Designing a minibinder against the tRNA methyltransferase TrmI

How does a small protein grip a surface where charged lysines and polar side chains lie beside aromatic rings and exposed backbone? This site on bacterial tRNA (adenine(58)-N(1))-methyltransferase TrmI poses that problem for a 91-residue binder. All structures and binding outcomes here are computed predictions, not laboratory measurements.

Target sequence: MIRKGDHVLLVSPEGKEFLVTVEEGKSFGTHKGNINLTSLIGKEYGIEIESSKGIIFRAVRPTIYDFIKRVKRQTQIIYPKDIGYILLRLNVQSGSRVIECGTGSGSLTMALAYGVKPFGKVYSYDRRAEFSQLARENLAKVGLDYYVEFKVRDAREGFEEKEVDAVFIDVKEPEELVKSAWNSLRPGSPIGFLLPTANQASNLLKVLPQEGFLVTELVEILLRRYKTNPERLRPDDLMNAHTGYLLFARKVL

Starting binder: GYLEITVKVPGAKSEEDFDKHSQAEKDKVFNKLSDAYEAYLKENGLTEDDFIDDDDADKVPVEINDGNAILVLKFKFKDPDRKNAYITLNN

Backbone model:
């Protein structure tokens, strides 16, 4: 049942998605007319709602994917296709303690927080206070900021946490953080990196074994979307072909 | 480029002022934006598929222009060579 303050994903007949917050006296204006959000209060998810132009929308439950793809951005974000794989390779689960370096706009931070809740914590480092604040605001919209310690400091001074379950690094010069990450990780536990260039990947492949890491995978994730009309099934017009390399390793002794 | 459609909100100096308008008044203003959008697409042989699917671009924010609230509909064209188009709607 939809309540005041709940989030709803409104879906048009063409499949266009609008993420809204239900509030009394509020409406949501679109190119398809105005939708009275008050009328959703007390209704079940899955229902139809009609705009002022007579266009029928479906009101469905948003998922964490819907929030992640809509973070307010001041930085390049990590895309959901990469985030999904990162969560699996870092073994993220309720109770996990995870260091993230390179908070950025908070897209991966949000996914990590969702995964570690309610018993875990994300320790998210960024040296720029404005990025940390933006990420805080993005997570607060979905009540996930509680599961994150935002650390505004230069990670080259060392990560403060010990015996963490995973580390993820998305910064310009990741080799400078490898030793600190090793010191913070539980033995045998994973580290991951997002790397924009083959040169950065090559450099880390040389450094990691020297610093007590067993490299387990270097990968690029390619996602091809398709139109969903069964009478005209074809690839979508746009595809993000290259978003970076993912490199994973384990702490060894 | 972008398609941008704007309309002034009668009797409003802020989003809060607009929220206090009756449902019928709010519907009328958004319908005016919707009608202009549909007319532009028809006149130019376009469909919704000609615009980039940017989740933030779907919002119609209330902005303040010279002390008055306006509604702004803005969509980015998929065609990178297509020039900006601006439509200003009067009350």

Each variant is made from, and compared with, the template: the best design so far. Edited residues always belong to the binder.

1. Problem: Phe30 touches target Gly29 and Asn34, Ser34 and Leu73 meet target His31, and Asp55 pairs with target Lys69. Does changing phenylalanine 30 to threonine, serine 34 to tyrosine, aspartate 55 to glutamine and leucine 73 to tyrosine tighten or loosen the complex? Solution: The modelled complex loosens greatly. No reliable pose emerges, and no single edit can be blamed.

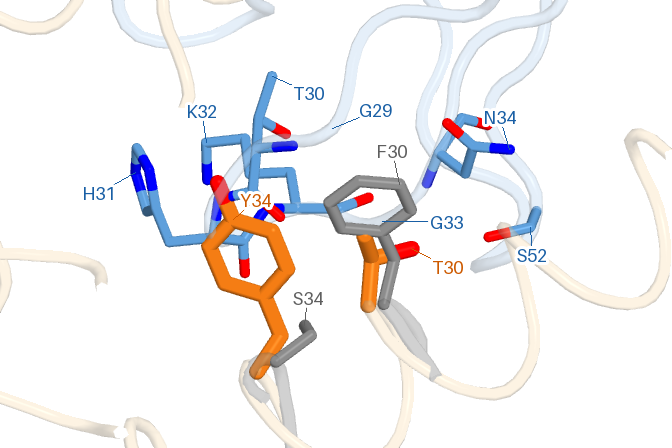
Serine 34 to tyrosine and phenylalanine 30 to threonine (old gray, new orange), overlaid on the template's pose near target Gly29 and His31 (blue). Here and below, any dashes link polar atoms that lie close in one sampled model; the text follows the consensus of the predictions, so the two can differ.

2. Problem: Gln23, Lys26, Asn31 and Ser34 contact target Asn36, Gly25, Ser52 and His31, respectively. Does changing glutamine 23 to serine, lysine 26 to histidine, asparagine 31 to histidine and serine 34 to glutamine make a weaker binder? Solution: Yes, a far weaker one is predicted. Its placement is uncertain, perhaps because several hydrogen bonds are disturbed together.

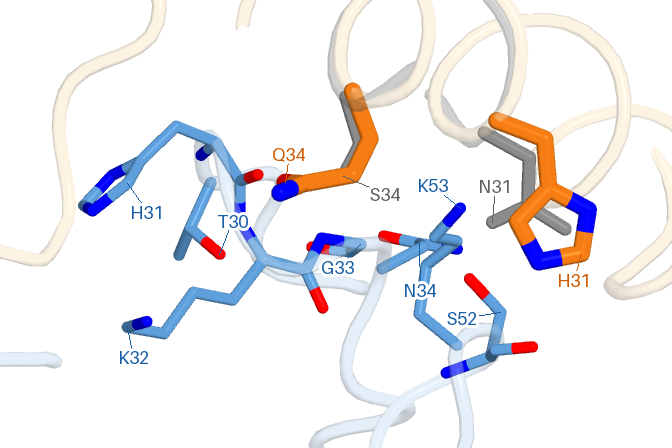
Serine 34 to glutamine and asparagine 31 to histidine, overlaid on the template's pose near target His31 and Ser52.

3. Problem: Asp35 forms a salt bridge with target Lys53. Would aspartate 35 to glycine hurt binding? Solution: Yes, it is predicted to hurt. Gly35 hardly reaches the lysine, and its flexibility may unsettle the binder's second helix.

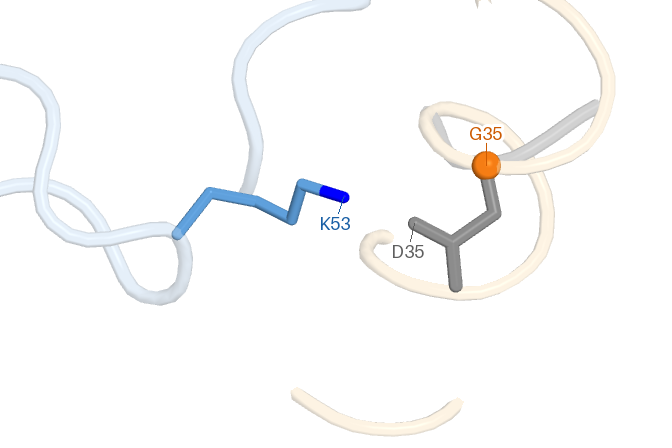
Aspartate 35 to glycine, beside target Lys53.

4. Problem: Would aspartate 35 to histidine, at that same salt bridge, leave the binder holding any differently? Solution: Yes, more weakly in the model. His35 only grazes target Lys53, and binder Asp55 loses target Lys69. Histidine may suit this helical position poorly.

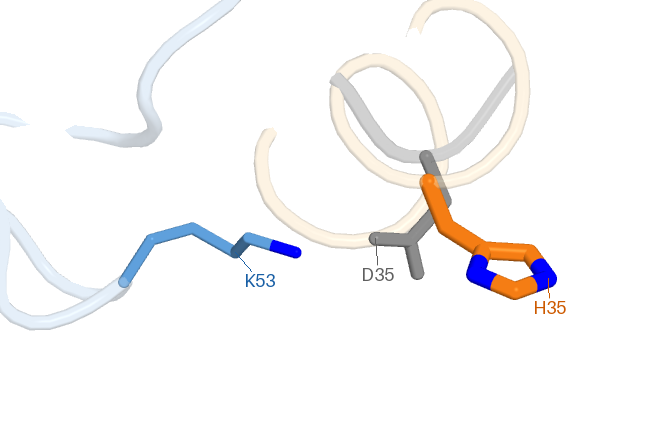
Aspartate 35 to histidine, beside target Lys53.

5. Problem: Asn31 hydrogen-bonds to target Ser52 and rests against target Lys53. Does asparagine 31 to tryptophan tighten or loosen the complex? Solution: The predicted complex loosens greatly, with no dependable pose. The large ring probably cannot fit this close polar contact.

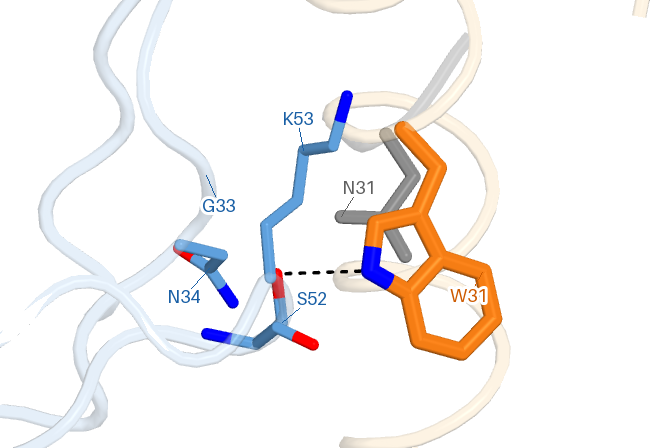
Asparagine 31 to tryptophan, near target Ser52 and Lys53.

6. Problem: Phe30, Asp35, Tyr37 and Asp58 contact target Gly29, Lys53, His31 and Lys16, respectively. Does changing phenylalanine 30 to proline, aspartate 35 to glutamate, tyrosine 37 to asparagine and aspartate 58 to serine weaken binding? Solution: Yes, predicted binding is far weaker, and the pose is unresolved. Proline may break the helix, though its effect is not isolated.

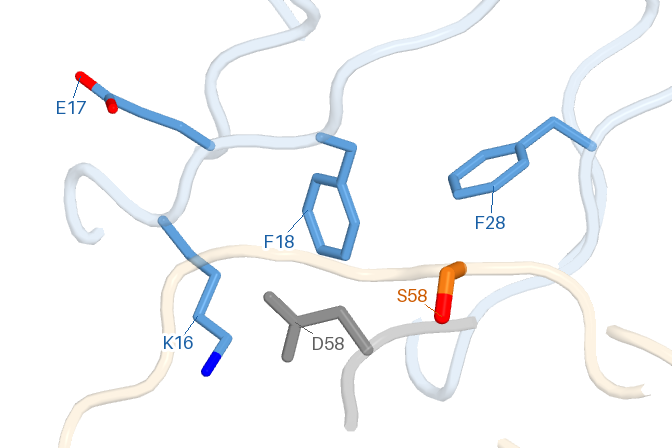
Aspartate 58 to serine, overlaid on the template's pose near target Lys16 and Phe18.

7. Problem: Asp27, Asp35 and Lys78 engage target Asn34, Lys53 and Asp237, respectively, while Asp56 grazes target Arg70. Would aspartate 27 to serine, aspartate 35 to glutamine, aspartate 56 to glutamate and lysine 78 to histidine hurt binding? Solution: Yes, they are predicted to hurt. Ser27 keeps the hydrogen bond to target Asn34, but salt bridges from binder positions 35, 49 and 78 disappear, plausibly a cumulative cost.

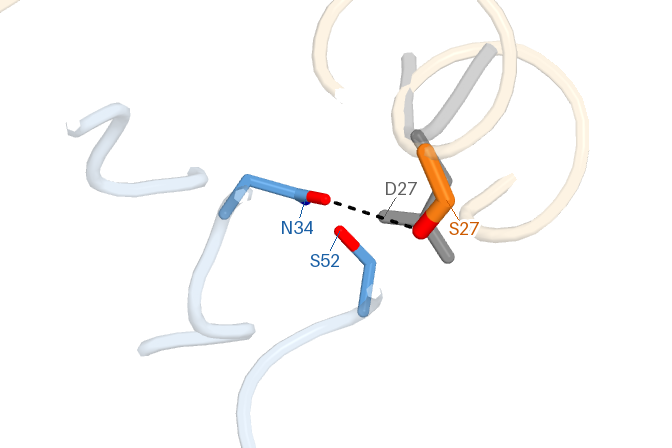
Aspartate 27 to serine, near target Asn34 and Ser52.

8. Problem: Asp53 pairs with target Lys16. Would aspartate 53 to tryptophan make the binder hold any differently? Solution: Yes, more strongly in the model, and this becomes the template. From its loop, Trp53 lies against target Lys16, Phe18 and His31. That broad contact apparently outweighs the lost charge pairing.

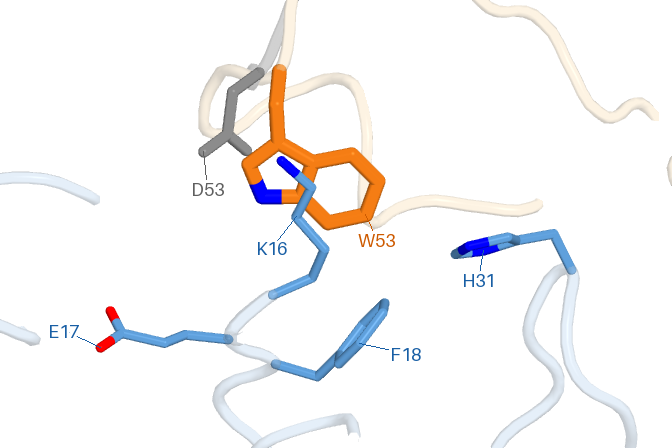
Aspartate 53 to tryptophan, near target Lys16, Phe18 and His31.

9. Problem: Leu73, in the third strand, rests on target His31. Does leucine 73 to lysine tighten or loosen the complex? Solution: The modelled complex loosens. Lys73 finds no lasting partner, suggesting that the histidine ring prefers a nonpolar neighbor here.

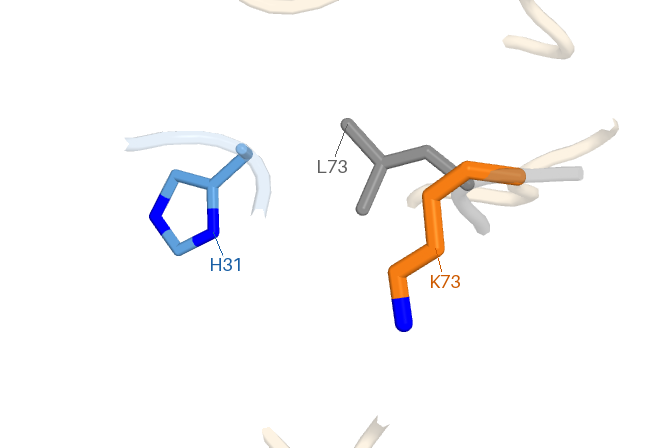
Leucine 73 to lysine, beside target His31.

10. Problem: Loop residue Val60 touches target Thr30. Does valine 60 to tyrosine make a weaker binder? Solution: Not weaker, just about equivalent in the prediction, so the template stays. Tyr60 keeps that contact and hydrogen-bonds to target His31, but losses elsewhere may offset the gain.

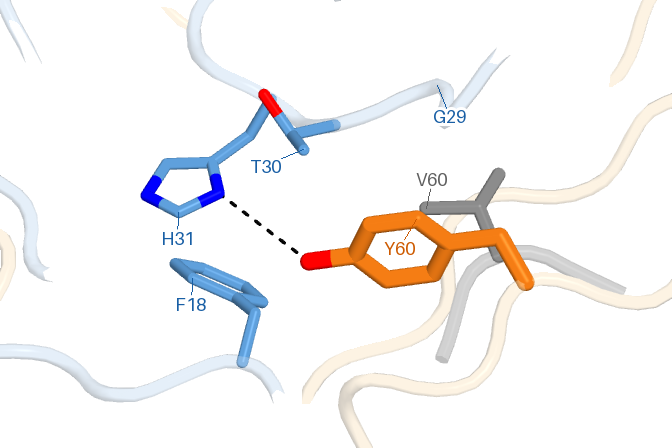
Valine 60 to tyrosine, near target Thr30 and His31.

11. Problem: Asp19, Asp55 and Asp58 pair with target Lys26, Arg73 and Arg70, respectively, and Gln23 touches target Asn36. Would aspartate 19 to phenylalanine, glutamine 23 to glutamate, aspartate 55 to asparagine and aspartate 58 to leucine hurt binding? Solution: Yes, they are expected to hurt. Glu23 gains a hydrogen bond to target Ser27, probably too little to replace the lost salt bridges.

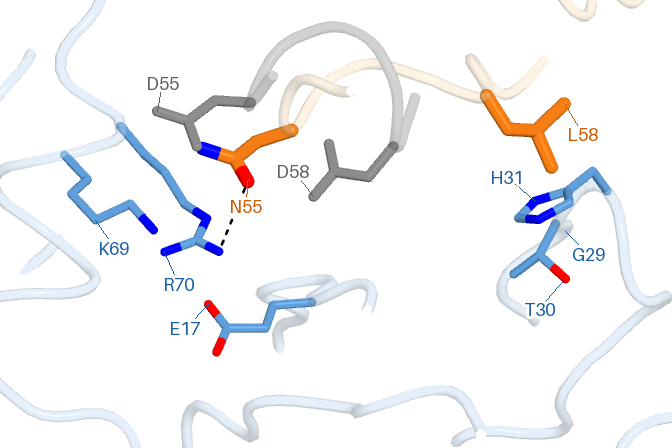
Aspartate 58 to leucine and aspartate 55 to asparagine near target His31 and Arg70, with the old binder overlaid on the new pose.

12. Problem: Asp58 touches target Phe18 and pairs with target Arg70. Would aspartate 58 to glycine make the binder hold any differently? Solution: Yes, more strongly by prediction, giving a new template. Gly58 forms a backbone-to-backbone hydrogen bond with target His31, and binder Lys59 settles against target Phe18. Removing the side chain likely lets the loop approach more closely.

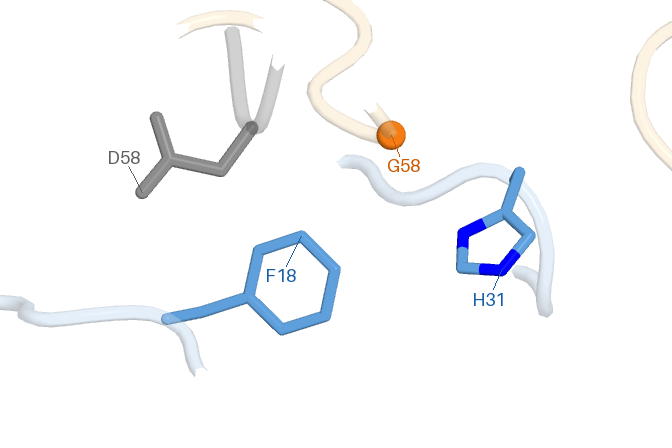
Aspartate 58 to glycine near target Phe18 and His31, with the old binder overlaid on the new pose.

13. Problem: Glu15 and Asp19 pair with target Lys26, Glu38 pairs with target Lys53, and binder Lys26 grazes target Gly25. Does changing glutamate 15 to glutamine, aspartate 19 to serine, lysine 26 to tyrosine and glutamate 38 to leucine tighten or loosen the complex? Solution: The computed complex loosens. The replacements make little contact, and lost charge pairing is the likely cause.

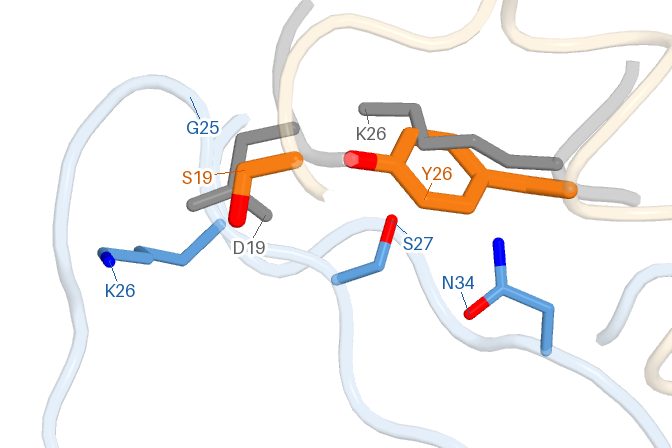
Lysine 26 to tyrosine and aspartate 19 to serine, near target Lys26 and Asn34.

14. Problem: Gly58 bonds to the backbone of target His31. Does glycine 58 to isoleucine make a weaker binder? Solution: Yes, a weaker one is predicted. Ile58 touches target Phe18 but loses the backbone bond, suggesting that bulk holds the loop away.

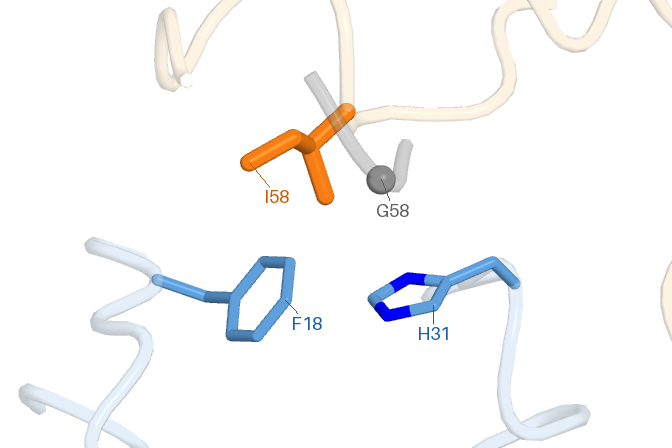
Glycine 58 to isoleucine, near target Phe18 and His31.

15. Problem: Asp35 still pairs with target Lys53. Would aspartate 35 to alanine hurt binding? Solution: No, no real effect is predicted, and the template stays. Ala35 scarcely meets the lysine, so the bridge seems dispensable here. Alanine favors helices more than glycine or histidine does, which may explain the contrast, although the template also differs.

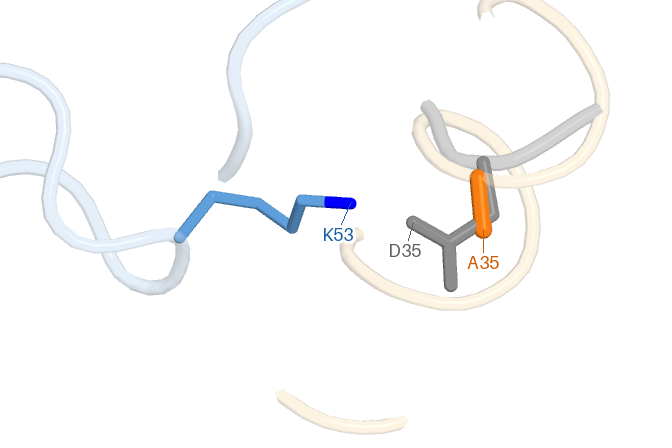
Aspartate 35 to alanine, beside target Lys53.

16. Problem: Val29 has no stable target contact, Phe30 touches target Ser27, Gly29 and Asn34, and Trp53 and Phe75 both meet target His31. Would valine 29 to leucine, phenylalanine 30 to valine, tryptophan 53 to aspartate and phenylalanine 75 to methionine make the binder hold any differently? Solution: Yes, more strongly in the model, and all four are kept. Val30 fits against target Gly29, Gly33 and Asn34, while Asp53 regains its bridge to target Lys16. Leu29 and Met75 make no lasting target contact. The helix may seat better, but no edit earns the credit alone.

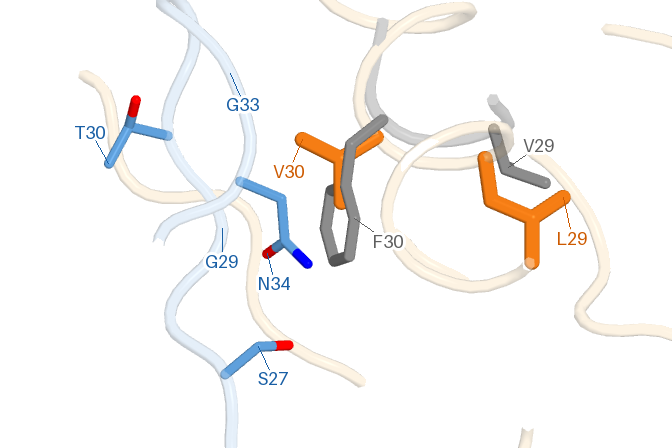
Phenylalanine 30 to valine and valine 29 to leucine, near target Gly29, Gly33 and Asn34.

17. Problem: Lys26 bonds to target Gly25, Ser34 and Glu48 bond to target His31, and Asp35 pairs with target Lys53. Does changing lysine 26 to arginine, serine 34 to glutamate, aspartate 35 to serine and glutamate 48 to threonine tighten or loosen the complex? Solution: The modelled complex loosens. Arg26 adds a bond to target Ser27, and Glu34 pairs with target Lys53. However, binder Glu38 loses that lysine and Thr48 loses contact, which probably costs more.

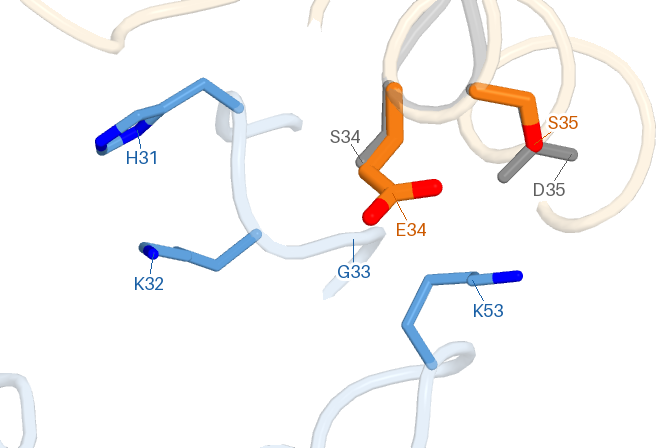
Serine 34 to glutamate and aspartate 35 to serine, near target His31, Lys32 and Lys53.

Variant 16 is the best overall, predicted to bind far better than the start. It carries Leu29, Val30, Gly58 and Met75, with position 53 back at aspartate.

Final binder: GYLEITVKVPGAKSEEDFDKHSQAEKDKLVNKLSDAYEAYLKENGLTEDDFIDDDDAGKVPVEINDGNAILVLKMKFKDPDRKNAYITLNN

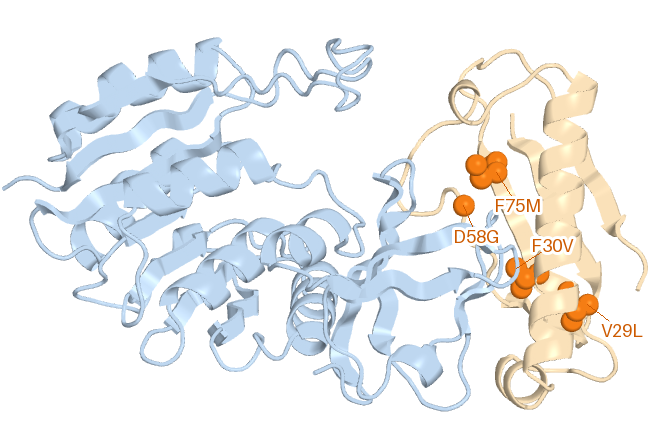
The final complex, with the target pale blue, the binder pale orange and side chains that differ from the start as orange spheres.

The predictions favor a binder whose second helix lies along target residues 29 to 34 and reaches target Ser52 and Lys53. That helix offers compact polar side chains at 27, 31 and 34 and a nonpolar one at 30, while binder Tyr37 and Leu73 rest against target His31. In the binder's loop, glycine at 58 appears to permit backbone pairing, and position 53 can serve through either charge or aromatic packing.

Around this center, the predictions favor acids facing the target's basic residues: binder Glu15 and Asp19 for target Lys26, and binder Glu38, Glu48, Asp53 and Asp55 for target Lys53, Lys32, Lys16 and Arg70, respectively. They disfavor bulk at binder positions 31 and 58, lysine at 73, glycine or histidine at 35, and removing several charge pairs at once.